Student: The target is 5-hydroxyisourate hydrolase: MSQITSHVLDLSVGRPAAGVPLSLFKLDEIDQSKVTETIGRGVTNEDGRATDLVETNIVLKKGSYKLHFNLSSYFKGRGIKIFFPSADIIFVIEGTGEHYHIPLLLSPFGYSTYRGS

The starting nanobody, numbered sequentially along its chain, is: QVQLQESGGGLVQPGGSLRLSCAASGDVSRPLFNGWYRQAPGHQRELVAVKILETQTGYTESVKGRFTISRDNARKMVYLQMNSLKPEDTAVYYCNALYSYLVGGRETYEFYWGQGTQVTVSS

Co-folded model of the target and the binder:
């Protein structure tokens, strides 16, 4: 059970987005443009879910993290024009071991995220 | 669970207007997403207009300035106002909605599609 999960929903076709590569990074707390560690990588499954980003026995430390979505990889196989080749969502973890869900609502016009459950 | 039903399609002359409606029935709260799509014969279904969360709207380039999406949450209705219609707008129009609900404390997402309504723009 990964502490960090995501779900990509492709609004252009009204379906979950399968096959989206994701990477989870720990950021430097002073300079958040710097990645200090690669935490994990994943690919969305047929339901558009990423459930294996963090090893089951790992509890992430308090701090800032970045979830990177490789959208160009996804769009190349689907013949859709790319405007956003990637999306980076920066969020904070309190370090108490609780679960965080970061969905991405993806459309040709933009993308949206929120903290889910 | 949730059913979507479009209405308001028909035959209209170039330059005319139509208002499409999409009624949601079922016991659901506010959707995360509402979209209008269209499909002309021989073409893939394309997204035309979106309303994402409470405030974000977007339109494909060919309909900007002519089409307006709106939502009435109290009536569970979504509308597409189509003005200055062109023959190129001829298609079956579909509404779609994305809802979330909790299963075991985790969000589950579901897309729902309407049956479609025909819009024909011709003189």
């Amino acid at each position: 059970m990964s502490q960090i999960t995501s779900h990509v929903l492709d609004l252009s076709v009204g379906r979950p987005a399968a096959g989206v590569p994701l990477s989870l990074f720990k950021l430097d707390e002073i300079d958040q443009s710097k990645v200090t560690e690669t935490i994990g990588r994943g690919v969305t499954n047929e339901d558009g879910r990423a459930t294996d980003l963090v090893e089951t026995n790992i509890v992430l430390k308090k701090g800032s993290y970045k979830l990177h979505f490789n959208l160009s990889s996804y769009f190349k196989g689907r013949g859709i024009k790319i405007f956003f080749p990637s999306a980076d969502i920066i969020f904070v973890i309190e370090g108490t071991g609780e679960h965080y869900h970061i969905p991405l609502l993806l459309s040709p016009f933009g993308y949206s995220t929120y903290r889910g459950s | 669970q949730v059913q979507l039903q479009e209405s308001g399609g028909g035959l209209v002359q170039p330059g005319g207007s139509l208002r499409l409606s999409c009624a949601a029935s079922g016991d659901v709260s506010r959707p995360l997403f509402n979209g209008w799509y269209r499909q002309a014969p021989g073409h893939q279904r394309e997204l035309v207009a979106v309303k994402i969360l409470e405030t974000q709207t977007g339109y494909t380039e060919s309909v900007k300035g002519r089409f307006t999406i709106s939502r009435d949450n109290a009536r569970k209705m979504v509308y597409l106002q189509m003005n200055s219609l062109k023959p190129e707008d001829t298609a079956v129009y579909y509404c779609n909605a994305l809802y979330s609900y909790l299963v075991g404390g985790r969000e589950t997402y579901e897309f729902y599609w309407g049956q479609g309504t025909q819009v024909t723009v011709s003189s």

Tutor: All structures and binding effects here are computed rather than measured.

Student: Tighter or looser binding after N96->R? This CDR3 asparagine only grazes target G14.

Tutor: Looser, the prediction says. The arginine lies against target G14 and hydrogen-bonds to its backbone, but its bulk or charge may cost more than that bond returns.

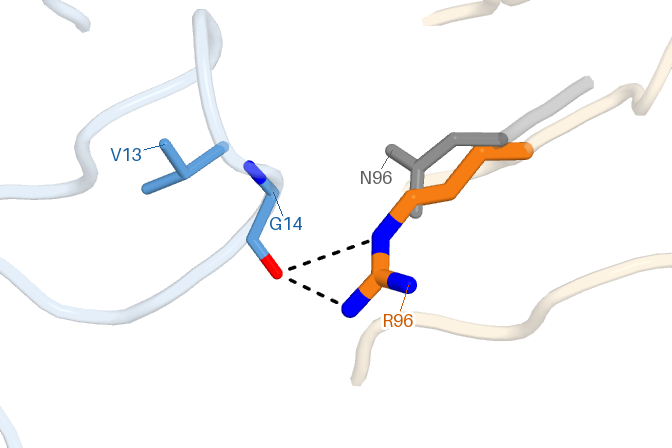
N96->R beside target V13 and G14, with the old side chain gray, the new one orange and target residues blue. These views use one predicted model apiece and draw its polar contacts as dashes; some don't hold up in repeat predictions, and the text doesn't count them.

Student: Is binding enhanced by R106->Q, Y109->I and F111->E together? In CDR3, R106 skims target M1, H99 and S117. Y109 rests on target H7 and L9 and hydrogen-bonds to Y114, while F111 covers target L9, L11, G14, R15 and P16.

Tutor: No, predicted binding is greatly diminished, and no reliable binding arrangement emerges. Removing two aromatic rings and putting a charge beside the target's leucines is a plausible cause, though the mutations' effects cannot be separated.

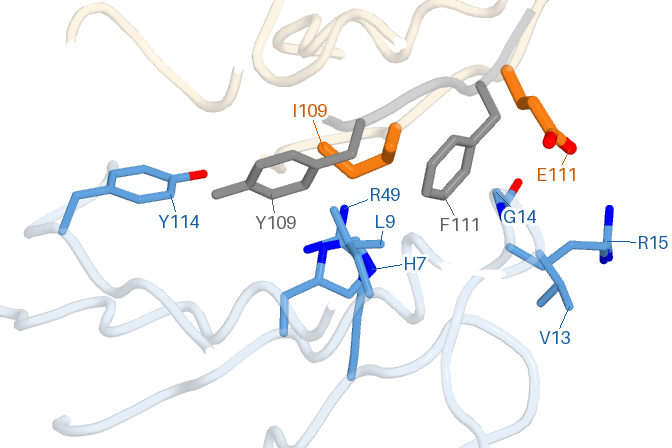
Y109->I and F111->E with target H7, L9, G14, R15 and Y114.

Student: Tell me what L98->V does to affinity. This CDR3 leucine sits against target L9.

Tutor: It lowers predicted affinity. Valine hardly reaches target L9, which suggests that the shorter, beta-branched side chain fits this hydrophobic spot poorly.

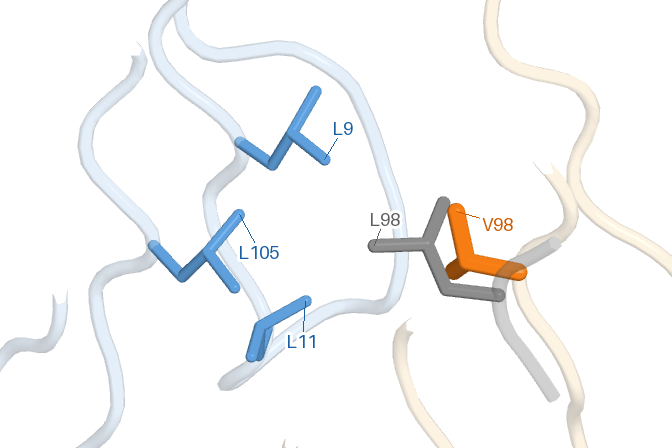
L98->V near target L9, L11 and L105.

Student: Back to binder N96 and its faint contact with target G14. Tighter or looser after N96->G?

Tutor: Tighter in the model, so this mutant becomes the parent. Glycine makes no lasting contact itself, but binder L47 now meets target L11, and binder L53 meets target Y114. Given the arginine result, having less side chain here may help the nanobody settle.

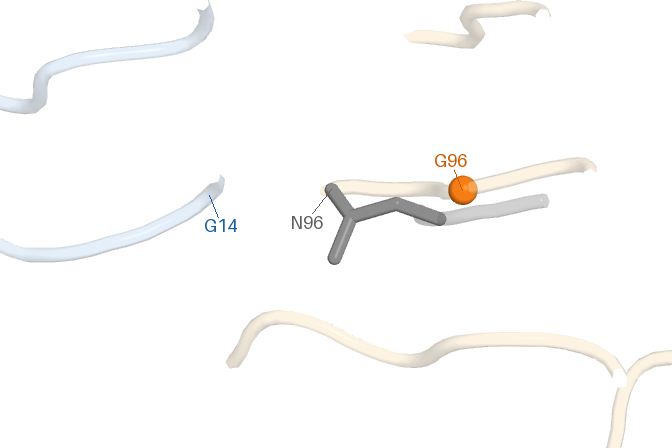
N96->G beside target G14.

Student: Is binding enhanced by L32->I, G58->N and Y109->E? L32 in CDR1 leans on target Y114, and G58 in CDR2 brushes target F109. Binder Y109 lies against target H7 and L9 and hydrogen-bonds to H101 and Y114.

Tutor: Yes, predicted binding is enhanced, and all three enter the parent. I32 keeps the contact with target Y114, and N58 nestles against target F109. E109 hydrogen-bonds to target H7, H101 and Y114. Target R49 gains a hydrogen bond from binder T108 and a salt bridge from E110, although binder E107 loses its bonds to target R49 and Y114. A carboxylate probably suits this cluster of hydrogen-bond donors, but no single mutation can take the credit.

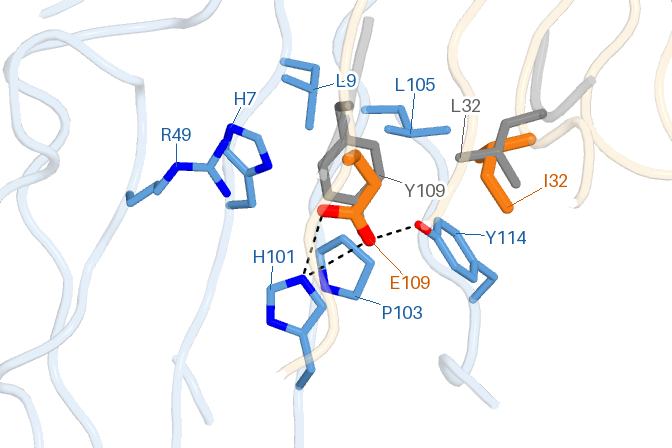
Y109->E and L32->I among target H7, R49, H101 and Y114.

Student: What do F33->I, L53->I and E109->I do to affinity? F33 in CDR1 touches target L11, L53 in CDR2 touches target Y114, and E109 bonds to target H7, H101 and Y114.

Tutor: They lower computed affinity sharply. I33 contacts target L11 and L105, and I53 still meets target Y114, but I109 merely rests on target H7. Isoleucine's side chain cannot hydrogen-bond, so the lost polar network is the likeliest cause, though the other mutations may contribute.

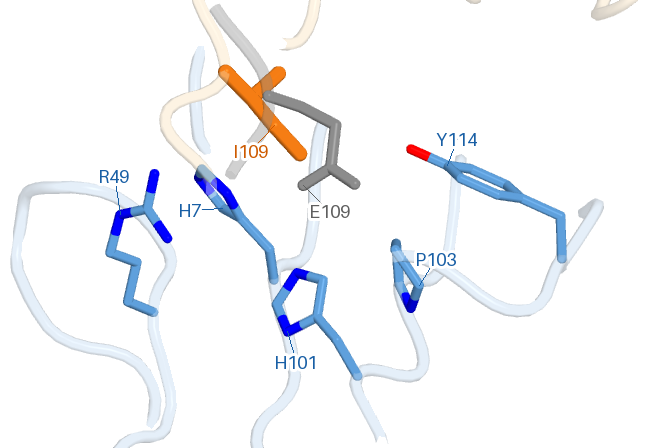
E109->I with target H7, H101 and Y114.

Student: Tighter or looser after R30->Q, Y59->R and F111->N? R30 in CDR1 grazes target Y114 and R115, Y59 in CDR2 grazes target F109, and F111 lies across target L9, L11, G14 and R15.

Tutor: Much looser, as modelled, and the nanobody docks differently. R59 forms a salt bridge with target D52, N111 hydrogen-bonds to target N70 and S72, and Q30 has no stable partner. Losing the aromatic ring may unseat the original arrangement, but this mutant does not isolate that effect.

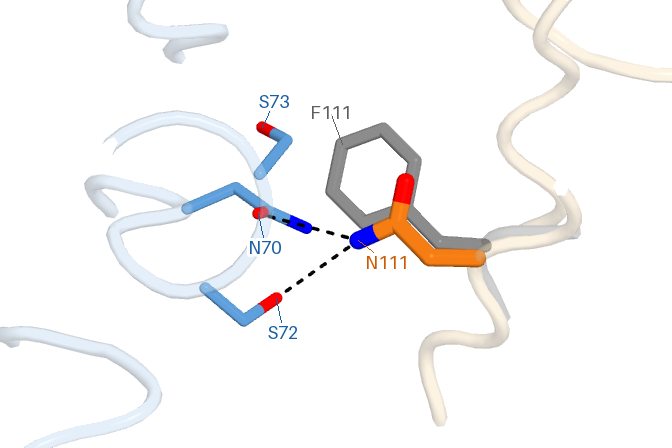
F111->N near target N70, S72 and S73, with the old binder laid onto the new pose.

Student: Is binding enhanced by R106->S? In this parent, the arginine lies along target M1 and H99, hydrogen-bonding to H99 and the backbone of S2.

Tutor: No, it is predicted to be essentially unaltered, and the parent stays. Serine retains only a glancing contact with target M1. The arginine's bonds apparently add little, perhaps because chain ends tend to be mobile.

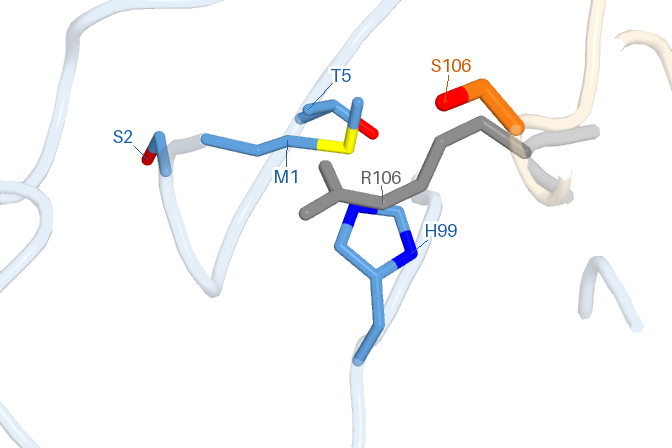
R106->S near target M1, S2 and H99.

Student: Tell me what E107->F does to affinity. This CDR3 glutamate touches target H101 and G116 and bonds to the backbone of S117.

Tutor: It leaves predicted affinity about unchanged, so E107 stays. The ring rests on the same target residues, and its packing may offset the missing hydrogen bond.

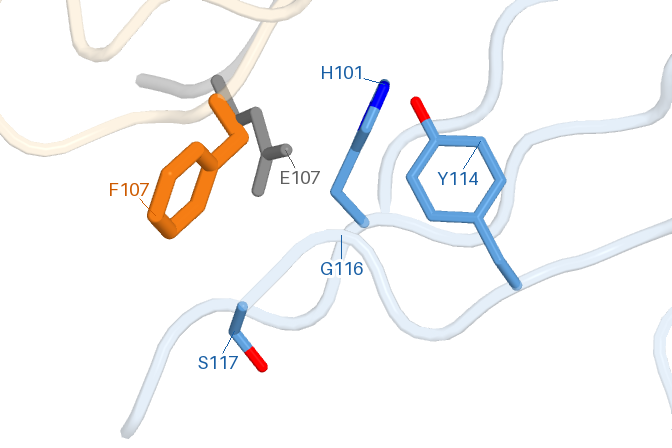
E107->F with target H101, G116 and S117.

Student: Tighter or looser after Y59->F, where the tyrosine just brushes target F109?

Tutor: Neither, really, in the prediction. Phenylalanine makes the same marginal contact, so the hydroxyl seems dispensable. The parent keeps Y59.

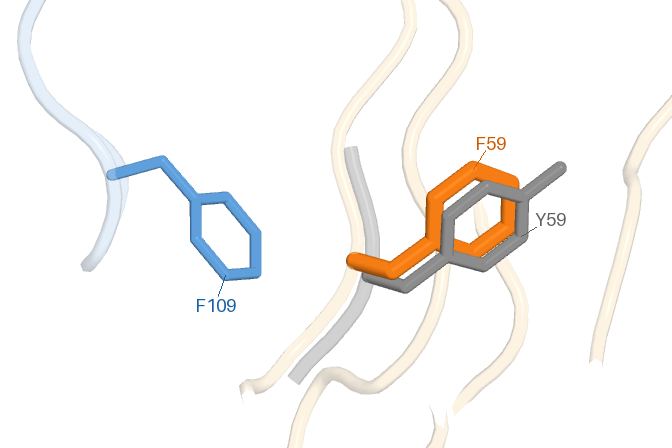
Y59->F beside target F109.

Student: Is binding enhanced by F111->Y? The phenylalanine spans target L9, L11, G14 and R15.

Tutor: No, modelled binding is much the same, and F111 stays. Tyrosine holds on to only target G14, while binder R30 and E107 gain hydrogen bonds to the target backbone at R115 and G116, respectively. Those gains may balance the lost packing.

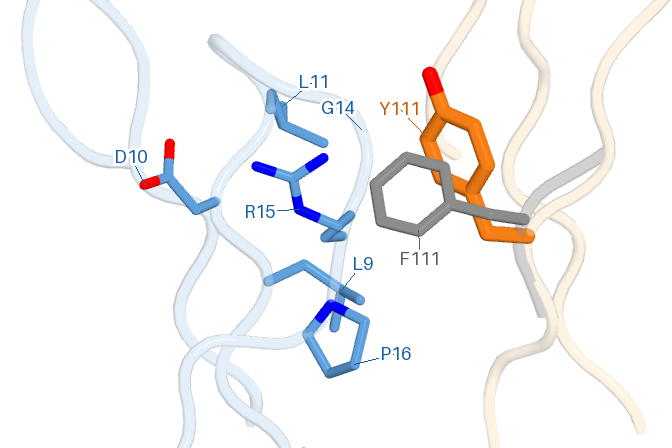
F111->Y with target L9, L11, G14 and R15.

Student: What does V50->K do to affinity? This CDR2 valine presses against target F109.

Tutor: It lowers expected affinity. Lysine reaches target S107 and F109, but binder L47 and I52 let go of target L11, and binder F111 lets go of target L9. A long, charged side chain probably disturbs this hydrophobic patch.

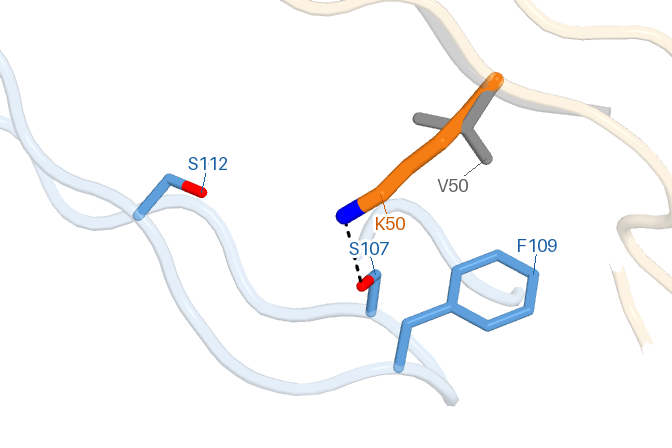
V50->K near target S107, F109 and S112.

Student: Tighter or looser after L53->A, Y59->Q and E107->S? L53 rests on target Y114, Y59 skims target F109, and E107 engages target H101, G116 and S117.

Tutor: Looser, by prediction. A53 has no steady partner, Q59 remains marginal, and binder S107 touches only target S117. Binder W113 also loses target V13. Thinner packing around the target's C-terminal tail may be responsible, though no one mutation can be singled out.

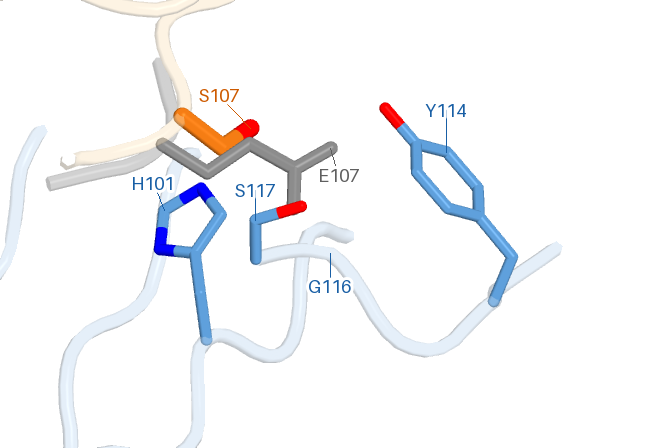
E107->S with target H101, Y114, G116 and S117.

Student: Is binding enhanced by E110->Y? This CDR3 glutamate forms the salt bridge with target R49.

Tutor: Yes, computed binding is enhanced, and this becomes the parent. The contacts do not explain why: tyrosine scarcely touches target R49, and some contacts elsewhere disappear. The salt bridge may have been worth little, since pairing charges means partly stripping them of water.

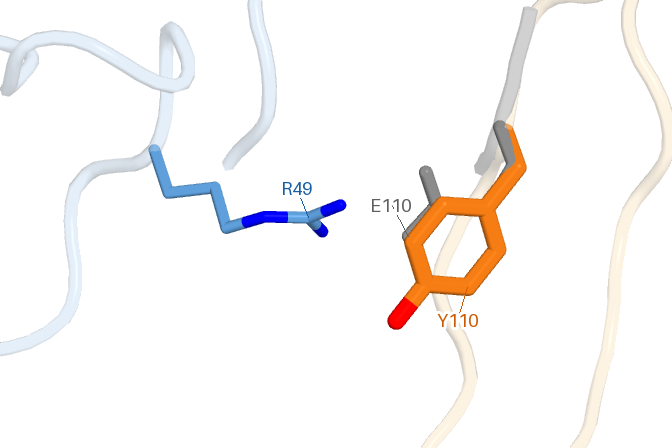
E110->Y beside target R49.

Student: Tell me what R30->S does to affinity. The arginine now hydrogen-bonds to the backbone of target R115.

Tutor: It lowers modelled affinity. Serine makes no lasting contact, and binder E109 shifts its packing from target Y114 to P103. That rearrangement may matter, but the cause is uncertain.

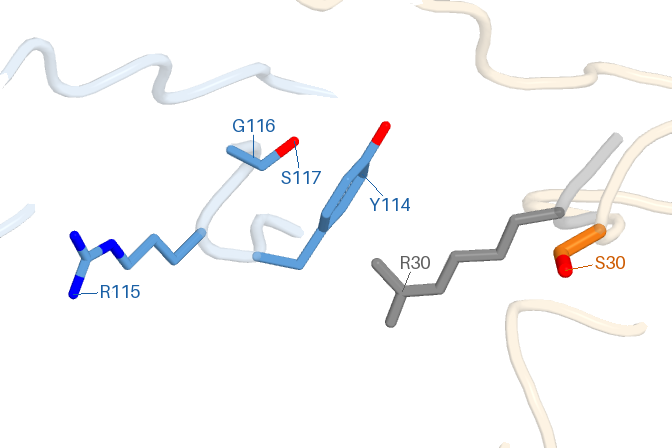
R30->S near target Y114, R115 and G116.

Student: Tighter or looser after R30->N, starting from that same bond to target R115?

Tutor: Neither, really, as computed, so R30 stays. Asparagine also loses the bond, so that loss alone cannot explain the serine result. Here binder E109 stays against target Y114 and binder L98 picks up target L105, which may account for the difference.

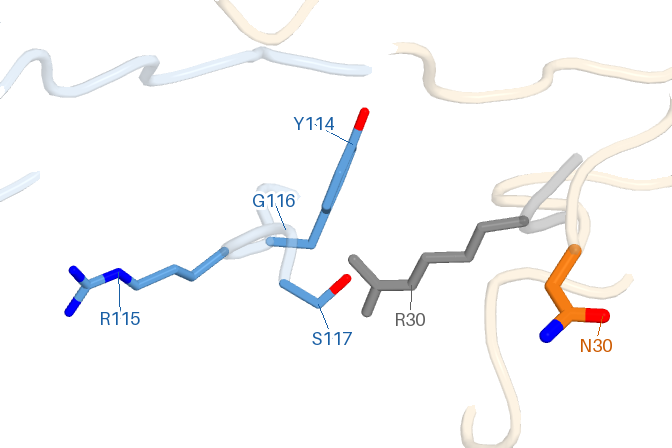
R30->N near target Y114, R115 and G116.

Student: Is binding enhanced by E107->T? The glutamate currently touches target H101 and G116 and bonds to the latter's backbone.

Tutor: No, predicted binding is essentially unaltered, and the parent stands. Threonine touches both residues without the bond. As with phenylalanine, this suggests that packing matters more here than charge.

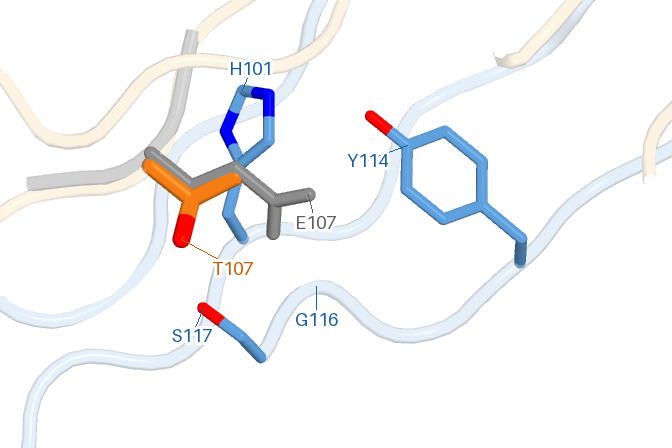
E107->T with target H101 and G116.

Student: What does L98->I do to affinity? The leucine still sits against target L9.

Tutor: It lowers predicted affinity. Isoleucine keeps that contact, and binder I52 gains target L11 and L105, but binder W113 loses target V13 and binder E109 no longer packs against target Y114. Valine also fares worse, so branching near the backbone probably suits this position poorly.

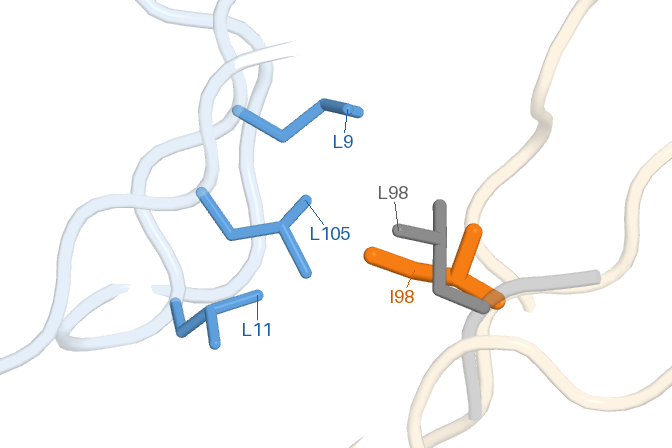
L98->I near target L9, L11 and L105.

Student: Which design comes out best overall?

Tutor: The one carrying L32->I, G58->N, N96->G, Y109->E and E110->Y. It is predicted to bind far better than the start, with a confidently modelled interface: QVQLQESGGGLVQPGGSLRLSCAASGDVSRPIFNGWYRQAPGHQRELVAVKILETQTNYTESVKGRFTISRDNARKMVYLQMNSLKPEDTAVYYCGALYSYLVGGRETEYFYWGQGTQVTVSS

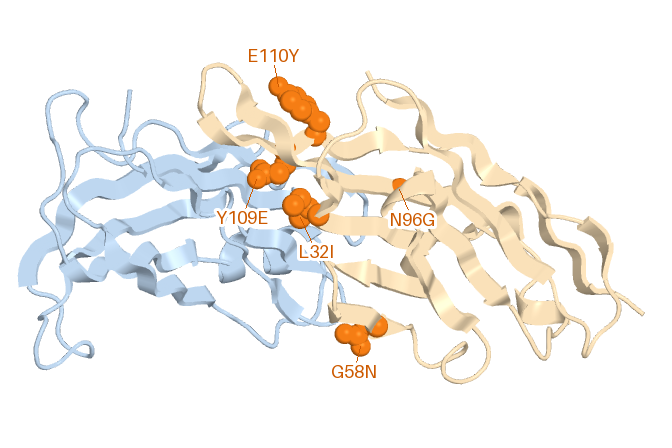
The final complex, with the target pale blue, the binder pale orange and side chains that differ from the start as orange spheres.

Student: So what does this target want from a binder?

Tutor: The predictions favor hydrophobic cover for the target's stretch from L9 to G14, supplied by binder F33, L98, W113 and an aromatic ring at 111, with binder Y37 bonding to the backbone of target L11. The best designs offer glutamate at 109 to target H7, H101 and Y114, flank that tyrosine with binder I32 and L53, and meet target F109 with binder V50 and N58.

On the binder, the predictions also favor glycine at 96 and tyrosine at 110, and tolerate serine at 106 and phenylalanine or threonine at 107. They argue against arginine at 96, lysine at 50, serine at 30 and beta-branched residues at 98. The largest predicted losses come from combined mutations that include isoleucine at 109 or a polar, nonaromatic residue at 111.